The target is a phage tail lysozyme domain-containing protein from Acinetobacter.

Target sequence: MASLLQKQVYQAYLNAGLSPNQARIITAEVGREGSFSPKNLFGVHIDPKNGAANLGMLSWQGNRGQALYQDLKSKGLIKGNGILPTQEALNSMAHFSVNEMRNNKAYSKTAQTFLNNPDIDYQTGAAVLGRDYIRWRYDDPVYKSGHVNRDKFYQAMGGVVGQQSQQEYKPEYVPQNLLQAKSGYKAEYVPKDNLTQEGYQPEYVPQQLLGG

Starting minibinder: MEKVFEEYEKAQERYREFKSVFEEVLKKGGSATKKDLEKLFEAFLLLLFQVKGLKEEIAKELERRQ

Computed backbone of the complex, before any changes:
């Protein structure tokens, strides 16, 4: 059963021009990154193994993270030290993804194999996204649980893609009570006044409390 | 190697920007605001992104020399 946040990410990729098939595949990769937790979708976090800063729903790093940050800031979607937790911000990150694939030579294989093939099969699409575009440790047996998790998120969307044709999906904001587990987590999105105190201490807020 | 040096110069520029913002905040002392601290965080985040970019170019250069 797909969560509301998973459906909102899916809608963001539809809004960026992907087919339902393409949107389903890349939304599963967003799920693999952070289980659609609000902290991972809209936040900055530091990779504990290598110290790299990660931004947004696909954990953009390095020059890609810088480009995403500047793009979102130019659109007024950065507040404090995070991304506004809105459908507009999800739409903008999805648009940024598609533009990276289309316009950056480094991802030309992703453009040719994934972006230009609306009916691409799941395994082929996931492979090119994982290896060429997202560049997660796709082939490392240590990370094989990533494939299991991606498959689960992909299967969860099967009913939504088959039942709805986009016409009635219109959430503006992530509902606060659906984003929180039963935690003492202060907000479902990071309030602008509290961004530096509580929403940006990843080790302080357990994953299951954020909506896992 | 040329690309590595380019990324290093960009990292130095990010550090100078961070240092400039840090000095502005330090000058304000107890009068520094939440927005001042947000500017400092932003400068630091951009520096971290640039350092990662530099690390990636170094890794590419080392692989090329294999």
């Amino acid at each position: 059963m797909a969560s509301l946040l998973q459906k909102q990410v899916y809608q963001a990729y539809l809004n960026a021009g992907l087919s339902p098939n393409q949107a389903r595949i890349i939304t599963a990769e967003v799920g693999r990154e952070g289980s659609f937790s609000p902290k991972n979708l809209f936040g900055v976090h530091i990779d504990p193994k290598n110290g790299a800063a990660n931004l947004g729903m696909l954990s953009w790093q390095g020059n890609r993270g810088q480009a995403l940050y500047q793009d979102l800031k130019s659109k007024g979607l950065i507040k404090g030290n995070g991304i506004l937790p809105t459908q507009e911000a999800l739409n903008s990150m999805a648009h940024f993804s598609v533009n990276e694939m289309r316009n950056n030579k480094a991802y030309s294989k992703t453009a040719q194999t994934f972006l230009n093939n609306p009916d691409i099969d799941y395994q082929t699409g996931a492979a090119v996204l994982g290896r060429d575009y997202i560049r997660w440790r796709y082939d490392d047996p240590v990370y094989k649980s990533g494939h299991v998790n991606r498959d689960k998120f992909y299967q969860a969307m099967g009913g939504v893609v088959g039942q709805q044709s986009q016409q009635e999906y219109k959430p503006e904001y992530v509902p606060q009570n659906l984003l929180q587990a039963k935690s003492g987590y202060k907000a479902e999105y990071v309030p602008k006044d509290n961004l530096t105190q509580e929403g940006y201490q990843p080790e302080y807020v357990p994953q299951q409390l954020l909506g896992g | 190697m040329e690309k590595v040096f380019e990324e290093y110069e960009k990292a130095q520029e990010r550090y100078r920007e961070f240092k400039s913002v840090f000095e502005e905040v330090l000058k304000k002392g107890g009068s520094a605001t939440k927005k001042d601290l947000e500017k400092l965080f932003e400068a630091f985040l951009l520096l971290l992104f640039q350092v990662k970019g530099l690390k990636e170019e170094i890794a590419k250069e080392l692989e090329r020399r294999q």

Nothing here is measured in a lab: every structure is predicted, and every effect is judged from the computed interface.

The first variant changes binder Leu46 to Arg and Phe49 to Thr, both in the second helix. Leu46 rests against target Tyr69, while Phe49 sits among target Ala53, Leu55, Gln61, Gly62, Gly65 and Gln66. The pair is a large predicted loss for binding, and the starting design remains the current lead. The model cannot place the variant reliably. Shrinking a well-enclosed ring and adding a charge nearby could each spoil the packing.

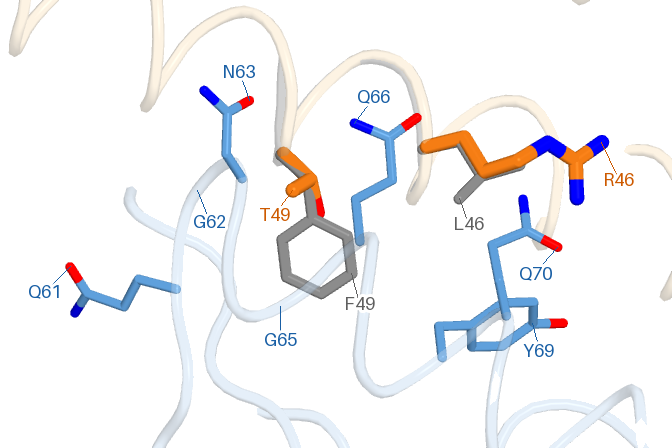
Phe49 to Thr and Leu46 to Arg laid onto the earlier pose near target Gln61, Gln66 and Tyr69, with old side chains gray, new ones orange and target residues blue. These views use one predicted model apiece and draw its polar contacts as dashes; some don't hold up in repeat predictions, and the text doesn't count them.

Next, binder Leu37 and Leu46 both become Phe. Leu37, also in the second helix, has no consistent partner, whereas Leu46 meets target Tyr69. Predicted recognition of the target improves, and this variant becomes the current lead. In a shifted pose, Phe46 spreads across target Gln66, Tyr69 and Gln70, Phe37 stays unengaged, and binder Gln50 loses its hydrogen bond to target Gln66. The broader ring at 46 plausibly covers the target helix better, though neither substitution is tested alone.

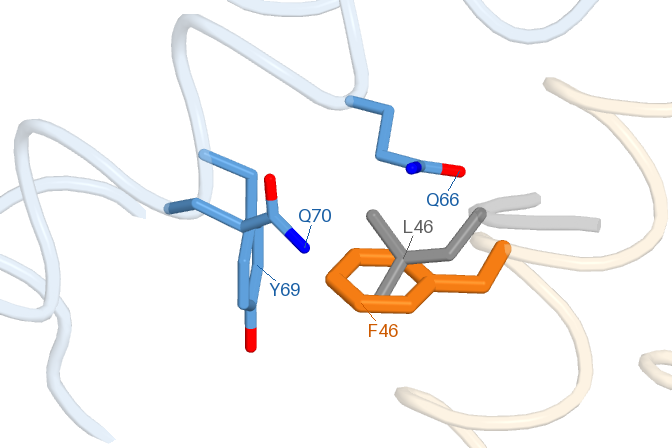
Leu46 to Phe beside target Gln66, Tyr69 and Gln70.

The binder then takes Phe5 to Lys and Leu26 to Phe in the first helix, with Phe41 to Asn and Phe44 to Tyr in the second. Only Phe41 has steady contacts, with target Val44 and Asn81. Modelled binding under these substitutions is improved, and all are carried forward. The pose shifts: Asn41 hydrogen-bonds to target Asn81 and touches target Tyr204, while Tyr44 lies against target Tyr204, Val205 and Pro206. Positions 5 and 26 remain unengaged, so the new polar side chains at 41 and 44 are the likelier contributors.

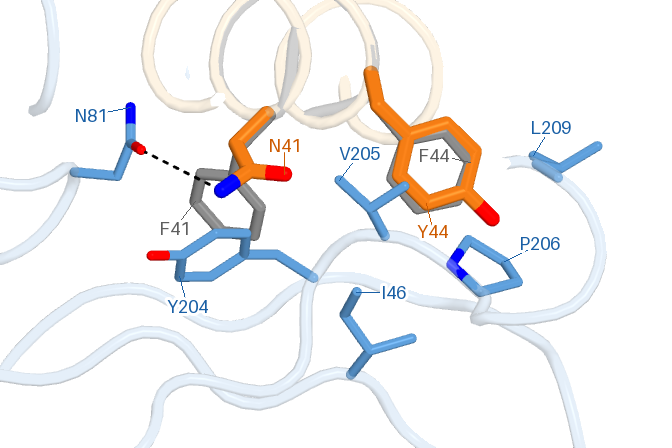
Phe41 to Asn and Phe44 to Tyr near target Asn81, Tyr204, Val205 and Pro206, with the old binder laid onto the new pose.

Binder Glu38 to Asn is paired with Tyr44 to Phe. Glu38, in the second helix, touches target Gly80 and makes a backbone hydrogen bond with target Asn81; Tyr44 lies along target Tyr204 to Pro206. The change hurts predicted binding badly and is dropped. Asn38 keeps its predecessor's contacts, but the pose moves and Phe44 has no steady partner. This suggests that the tyrosine hydroxyl helps seat the ring, although losing the charge at 38 may also matter.

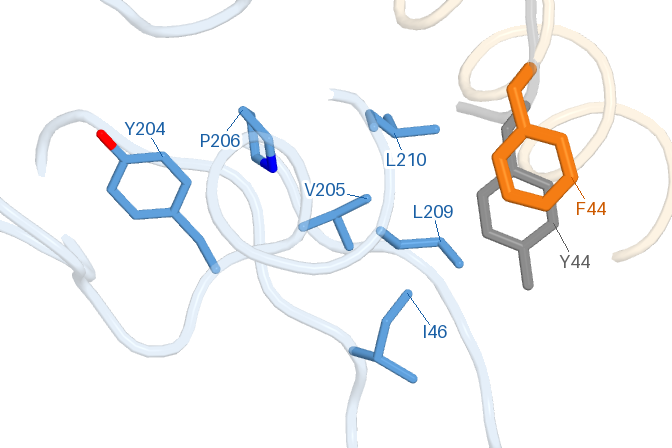
Tyr44 to Phe with target Tyr204, Val205 and Pro206.

Binder Gly53 to Ala alters a second-helix position that only grazes target Gly62 and Asn63. The model suggests that this leaves affinity higher than before, making it the current lead. Ala53 still just brushes the same residues, but binder Glu38 now packs against target Asn81, and binder Asn41 touches target Tyr189 and hydrogen-bonds to the backbone of target Lys186. In this lead, binder Tyr44 sits against target Tyr189, Val190 and Pro191 and hydrogen-bonds to target Asn194. Alanine favors helices more than glycine does, so the benefit may come from a steadier helix.

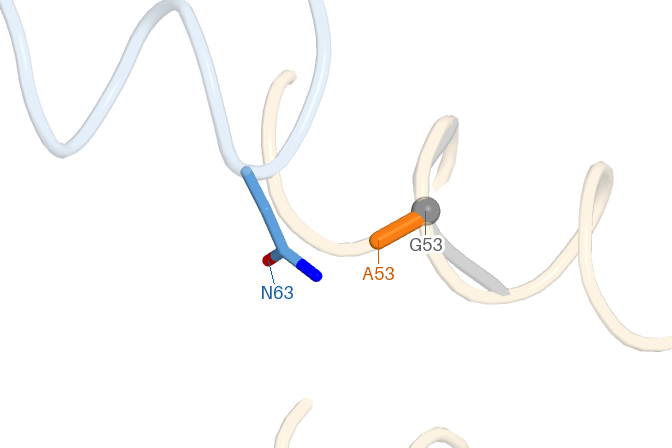
Gly53 to Ala near target Asn63, with the old binder laid onto the new pose.

Binder Glu42 to Gln comes with Leu48 to Met, both in the second helix. Glu42 packs against and hydrogen-bonds to target Tyr69 and forms a salt bridge with target Lys73; Leu48 contacts target Ile46 and Ala53. This variant is predicted to bind far less tightly than the current lead. Gln42 holds Tyr69 but loses the salt bridge, and Met48 merely skims target Gly51 and Ala53. The pose shifts, and binder Asn41 releases target Lys186. Lost charge pairing and looser packing could both contribute.

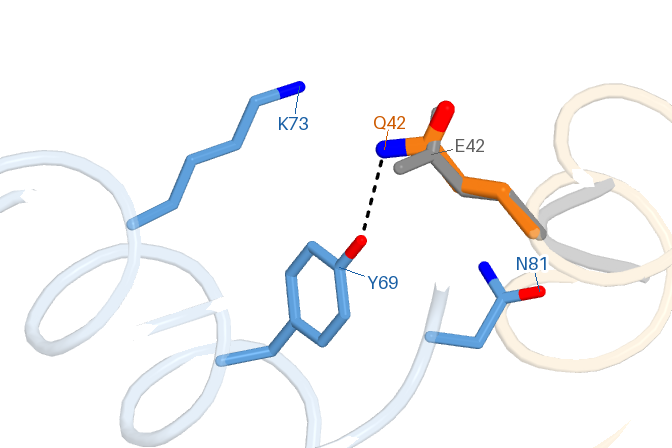
Glu42 to Gln near target Tyr69, Lys73 and Asn81, with the old binder laid onto the new pose.

Binder Phe46 to Ile replaces the ring now lying on target Tyr69 and Gln70. The substitution is a computed loss for binding, so Phe stays. Ile46 only brushes target Gln66, and binder Arg14 loses its hydrogen bond to that residue. A short, β-branched side chain probably cannot reach the surface that the ring covers.

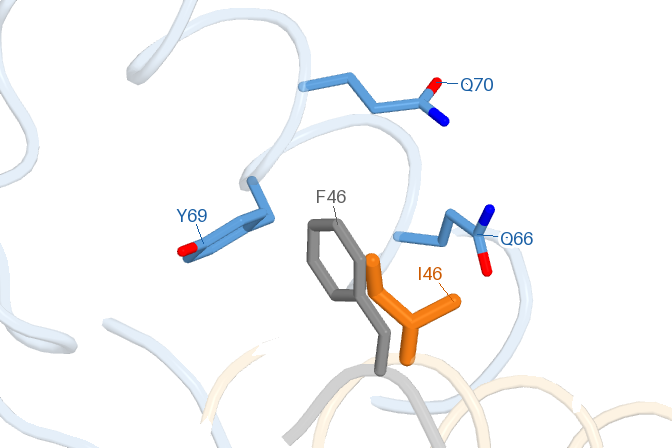
Phe46 to Ile beside target Gln66, Tyr69 and Gln70.

Binder Glu42 to Asp shortens the acid that engages target Tyr69 and Lys73. Predicted recognition is far poorer than in the current lead. Asp42 retains the hydrogen bond, packing and salt bridge, so the local contacts do not explain the result. The pose shifts, however, separating binder Met1 from target Leu209 and binder Phe22 from target Leu195. Perhaps the shorter acid reaches its partners only by pulling the binder out of register.

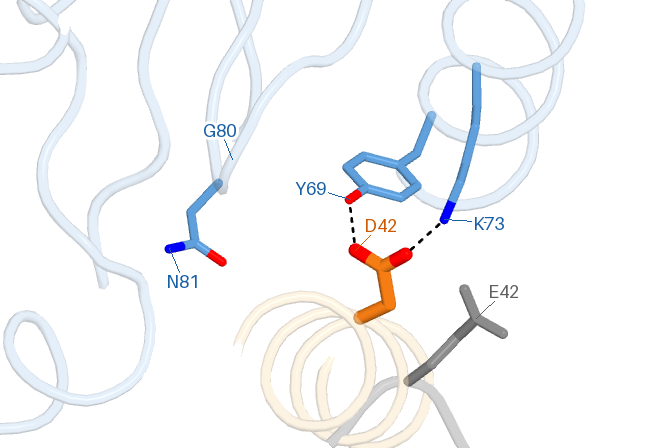
Glu42 to Asp with target Tyr69, Lys73, Gly80 and Asn81.

Binder Lys34 to Asn accompanies Phe46 to Met. Lys34, early in the second helix, hardly reaches target Ser183, while Phe46 covers target Tyr69 and Gln70. Modelled binding is roughly preserved, and the current lead is unchanged. Asn34 stays marginal, and Met46 keeps Tyr69. Binder Glu7 gains a hydrogen bond to target Asn63 as binder Asn41 loses its bond to target Lys186. Long, flexible methionine may reach Tyr69 where isoleucine cannot.

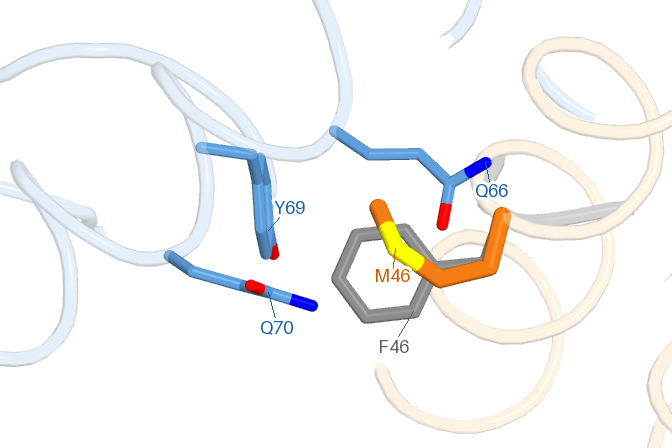
Phe46 to Met beside target Gln66, Tyr69 and Gln70.

Another variant combines binder Ala11 to Glu, Glu38 to Asn, Glu42 to Ala and Lys52 to Glu. Ala11, in the first helix, has no regular partner. Along the second, Glu38 meets target Gly80 and Asn81, Glu42 holds target Tyr69 and Lys73, and Lys52 lies on target Gln61 and Gly62, hydrogen-bonding to the former. The combination greatly hurts predicted binding and is discarded. The binder settles differently, with Glu11 at target Tyr200, Asn38 at target Asn50, Ala42 scarcely engaged and Glu52 paired with target Lys73. Relocating the acid may encourage this rearrangement, whose new contacts apparently cannot replace the old.

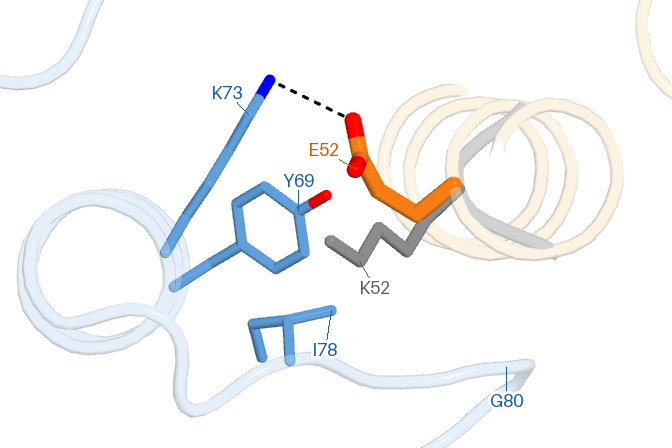
Lys52 to Glu near target Lys73 and Ile78, with the old binder laid onto the new pose.

Binder Tyr8 to Val is tried with Phe49 to Tyr. From the first helix, Tyr8 contacts target Val205 and Leu210; Phe49 occupies the site lined by target Leu55, Gly62 and Gly65. The model puts affinity far lower than before and finds no dependable pose. The Phe49 site may lack room for a hydroxyl, or valine may leave a gap at 8.

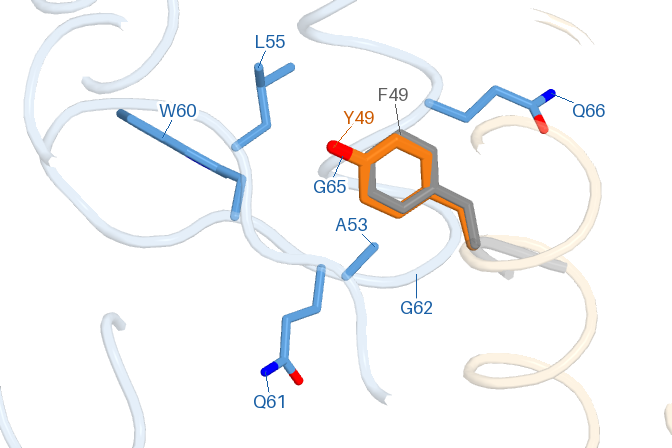
Phe49 to Tyr laid onto the earlier pose among target Ala53, Leu55, Gly62 and Gly65.

Binder Phe22 to Pro is combined with Tyr44 to Ile. Phe22, in the first helix, touches target Leu195, and Tyr44 engages target Tyr189 to Pro191 and Asn194. The variant is expected to bind much less tightly than the current lead. Its placement is uncertain, but proline probably disrupts the helix, and isoleucine offers neither tyrosine's ring nor its hydroxyl.

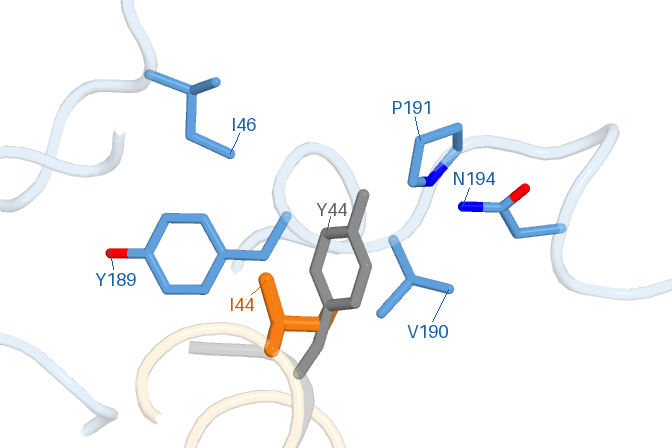
Tyr44 to Ile laid onto the earlier pose near target Tyr189, Val190, Pro191 and Asn194.

Binder Leu47 to Ile and Lys55 to Met alter second-helix residues that lightly touch target Tyr200 and Asn50, respectively. Together they are a predicted loss for binding and are not kept. Neither new residue holds a contact, and the shifted pose takes binder Met1 and Phe22 off target Leu209 and Leu195. Such faint original contacts explain little, though isoleucine's weaker helix preference might contribute.

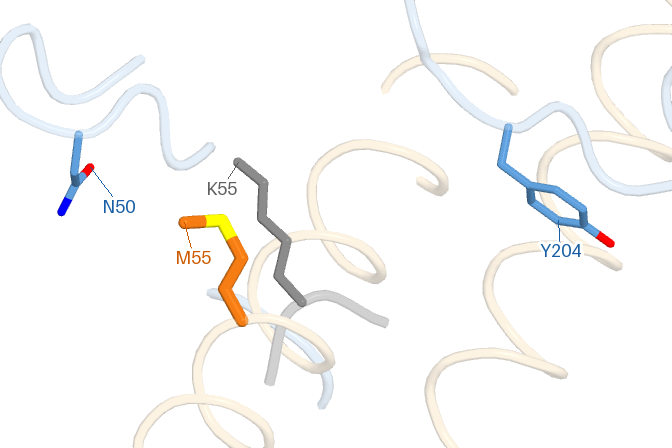
Lys55 to Met with target Asn50 and Tyr204.

Binder Phe37 to Leu comes with Glu42 to Arg. Phe37 just grazes target Asn81, while Glu42 engages target Tyr69 and Lys73. Computed recognition is far poorer than in the current lead, and no trustworthy pose emerges. Arginine would put a positive charge opposite Lys73, making repulsion the likelier cause, although the reversion at 37 cannot be excluded.

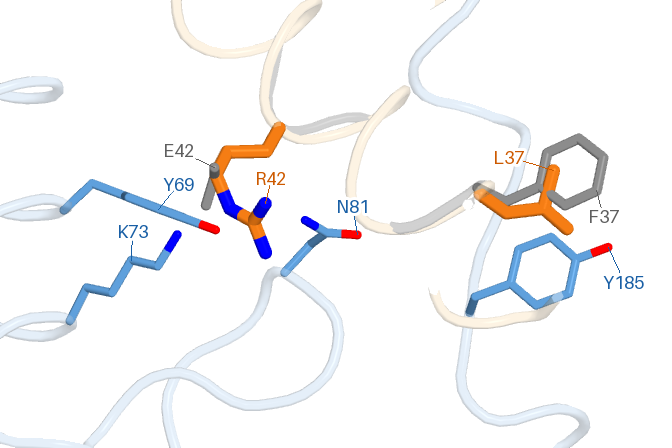
Glu42 to Arg and Phe37 to Leu laid onto the earlier pose near target Tyr69, Lys73 and Asn81.

The binder's second helix next receives Tyr44 to Trp, Leu47 to Pro, Ala53 to Val and Leu54 to Asp. Tyr44 holds target Tyr189 to Pro191 and Asn194, Leu47 skims target Tyr200, Ala53 skims target Gly62 and Asn63, and Leu54 rests on target Val205. Predicted binding is severely impaired, and none is adopted. The variant cannot be placed with confidence. A mid-helix proline and an acid at a hydrophobic contact are both suspects, as is the added bulk at 44 and 53.

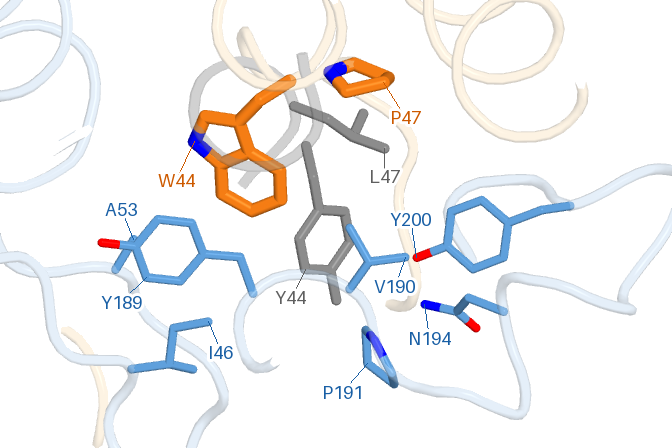
Tyr44 to Trp and Leu47 to Pro laid onto the earlier pose near target Tyr189, Asn194 and Tyr200.

Binder Asn41 to Asp changes the amide that touches target Tyr189 and hydrogen-bonds to target Asn81 and the Lys186 backbone. The change hurts modelled binding greatly, so Asn stays. Asp41 loses those bonds, lying against target Ala187 and Tyr189 and bonding to the backbone of target Glu188. That brings it near Glu188's own negative charge. Repulsion and the loss of the amide's hydrogen-bond donor probably both count.

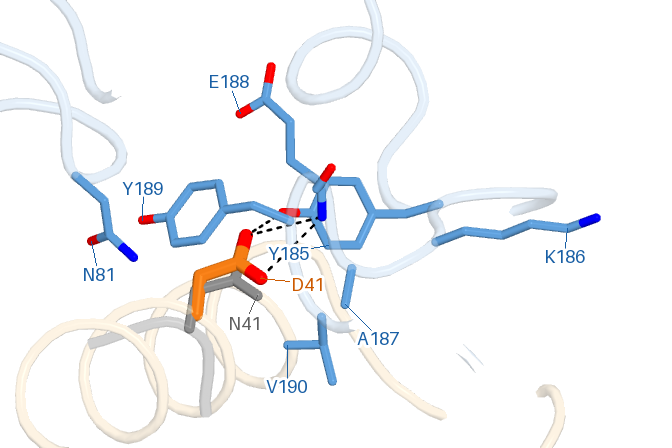
Asn41 to Asp with target Asn81, Lys186, Glu188 and Tyr189.

The best design overall is the lead reached with Gly53 to Ala, which also carries Phe5 to Lys, Leu26 to Phe, Leu37 to Phe, Phe41 to Asn, Phe44 to Tyr and Leu46 to Phe. It is predicted to bind far better than the starting design, with a confidently modelled interface.

Final sequence: MEKVKEEYEKAQERYREFKSVFEEVFKKGGSATKKDFEKLNEAYLFLLFQVKALKEEIAKELERRQ

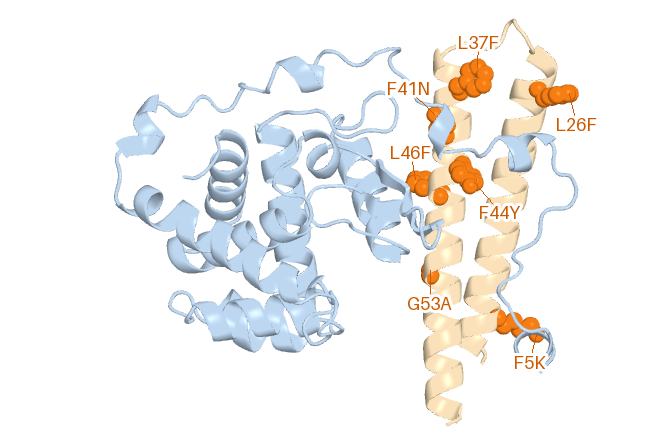
The whole final complex, with the target pale blue, the binder pale orange and side chains that differ from the start as orange spheres.

The predictions favor a binder whose second helix carries most of the interface. The clearest preferences are for glutamate at 42, with the length and charge to meet target Tyr69 and Lys73, and neutral asparagine at 41, between target Asn81 and Lys186. Position 46 favors a hydrophobic side chain that reaches target Tyr69, such as Phe or apparently Met, and position 53 favors Ala over Gly.

On the less direct evidence of combined substitutions, the predictions also favor keeping binder Phe49 in its enclosed site, Tyr44 with its hydroxyl, Leu48 for packing, and Glu38 and Lys52 for hydrogen bonds. In the modelled complex, binder Leu45 adds packing at target Val44 and Tyr69, while binder Tyr8, Phe22, Leu54 and Ile58 cover hydrophobic residues near the target's C-terminus. The models argue against shortening, neutralizing or reversing the acid at 42, placing an acid at 41 or Ile at 46, and, more tentatively, replacing the rings at 44 and 49 or putting proline in either helix.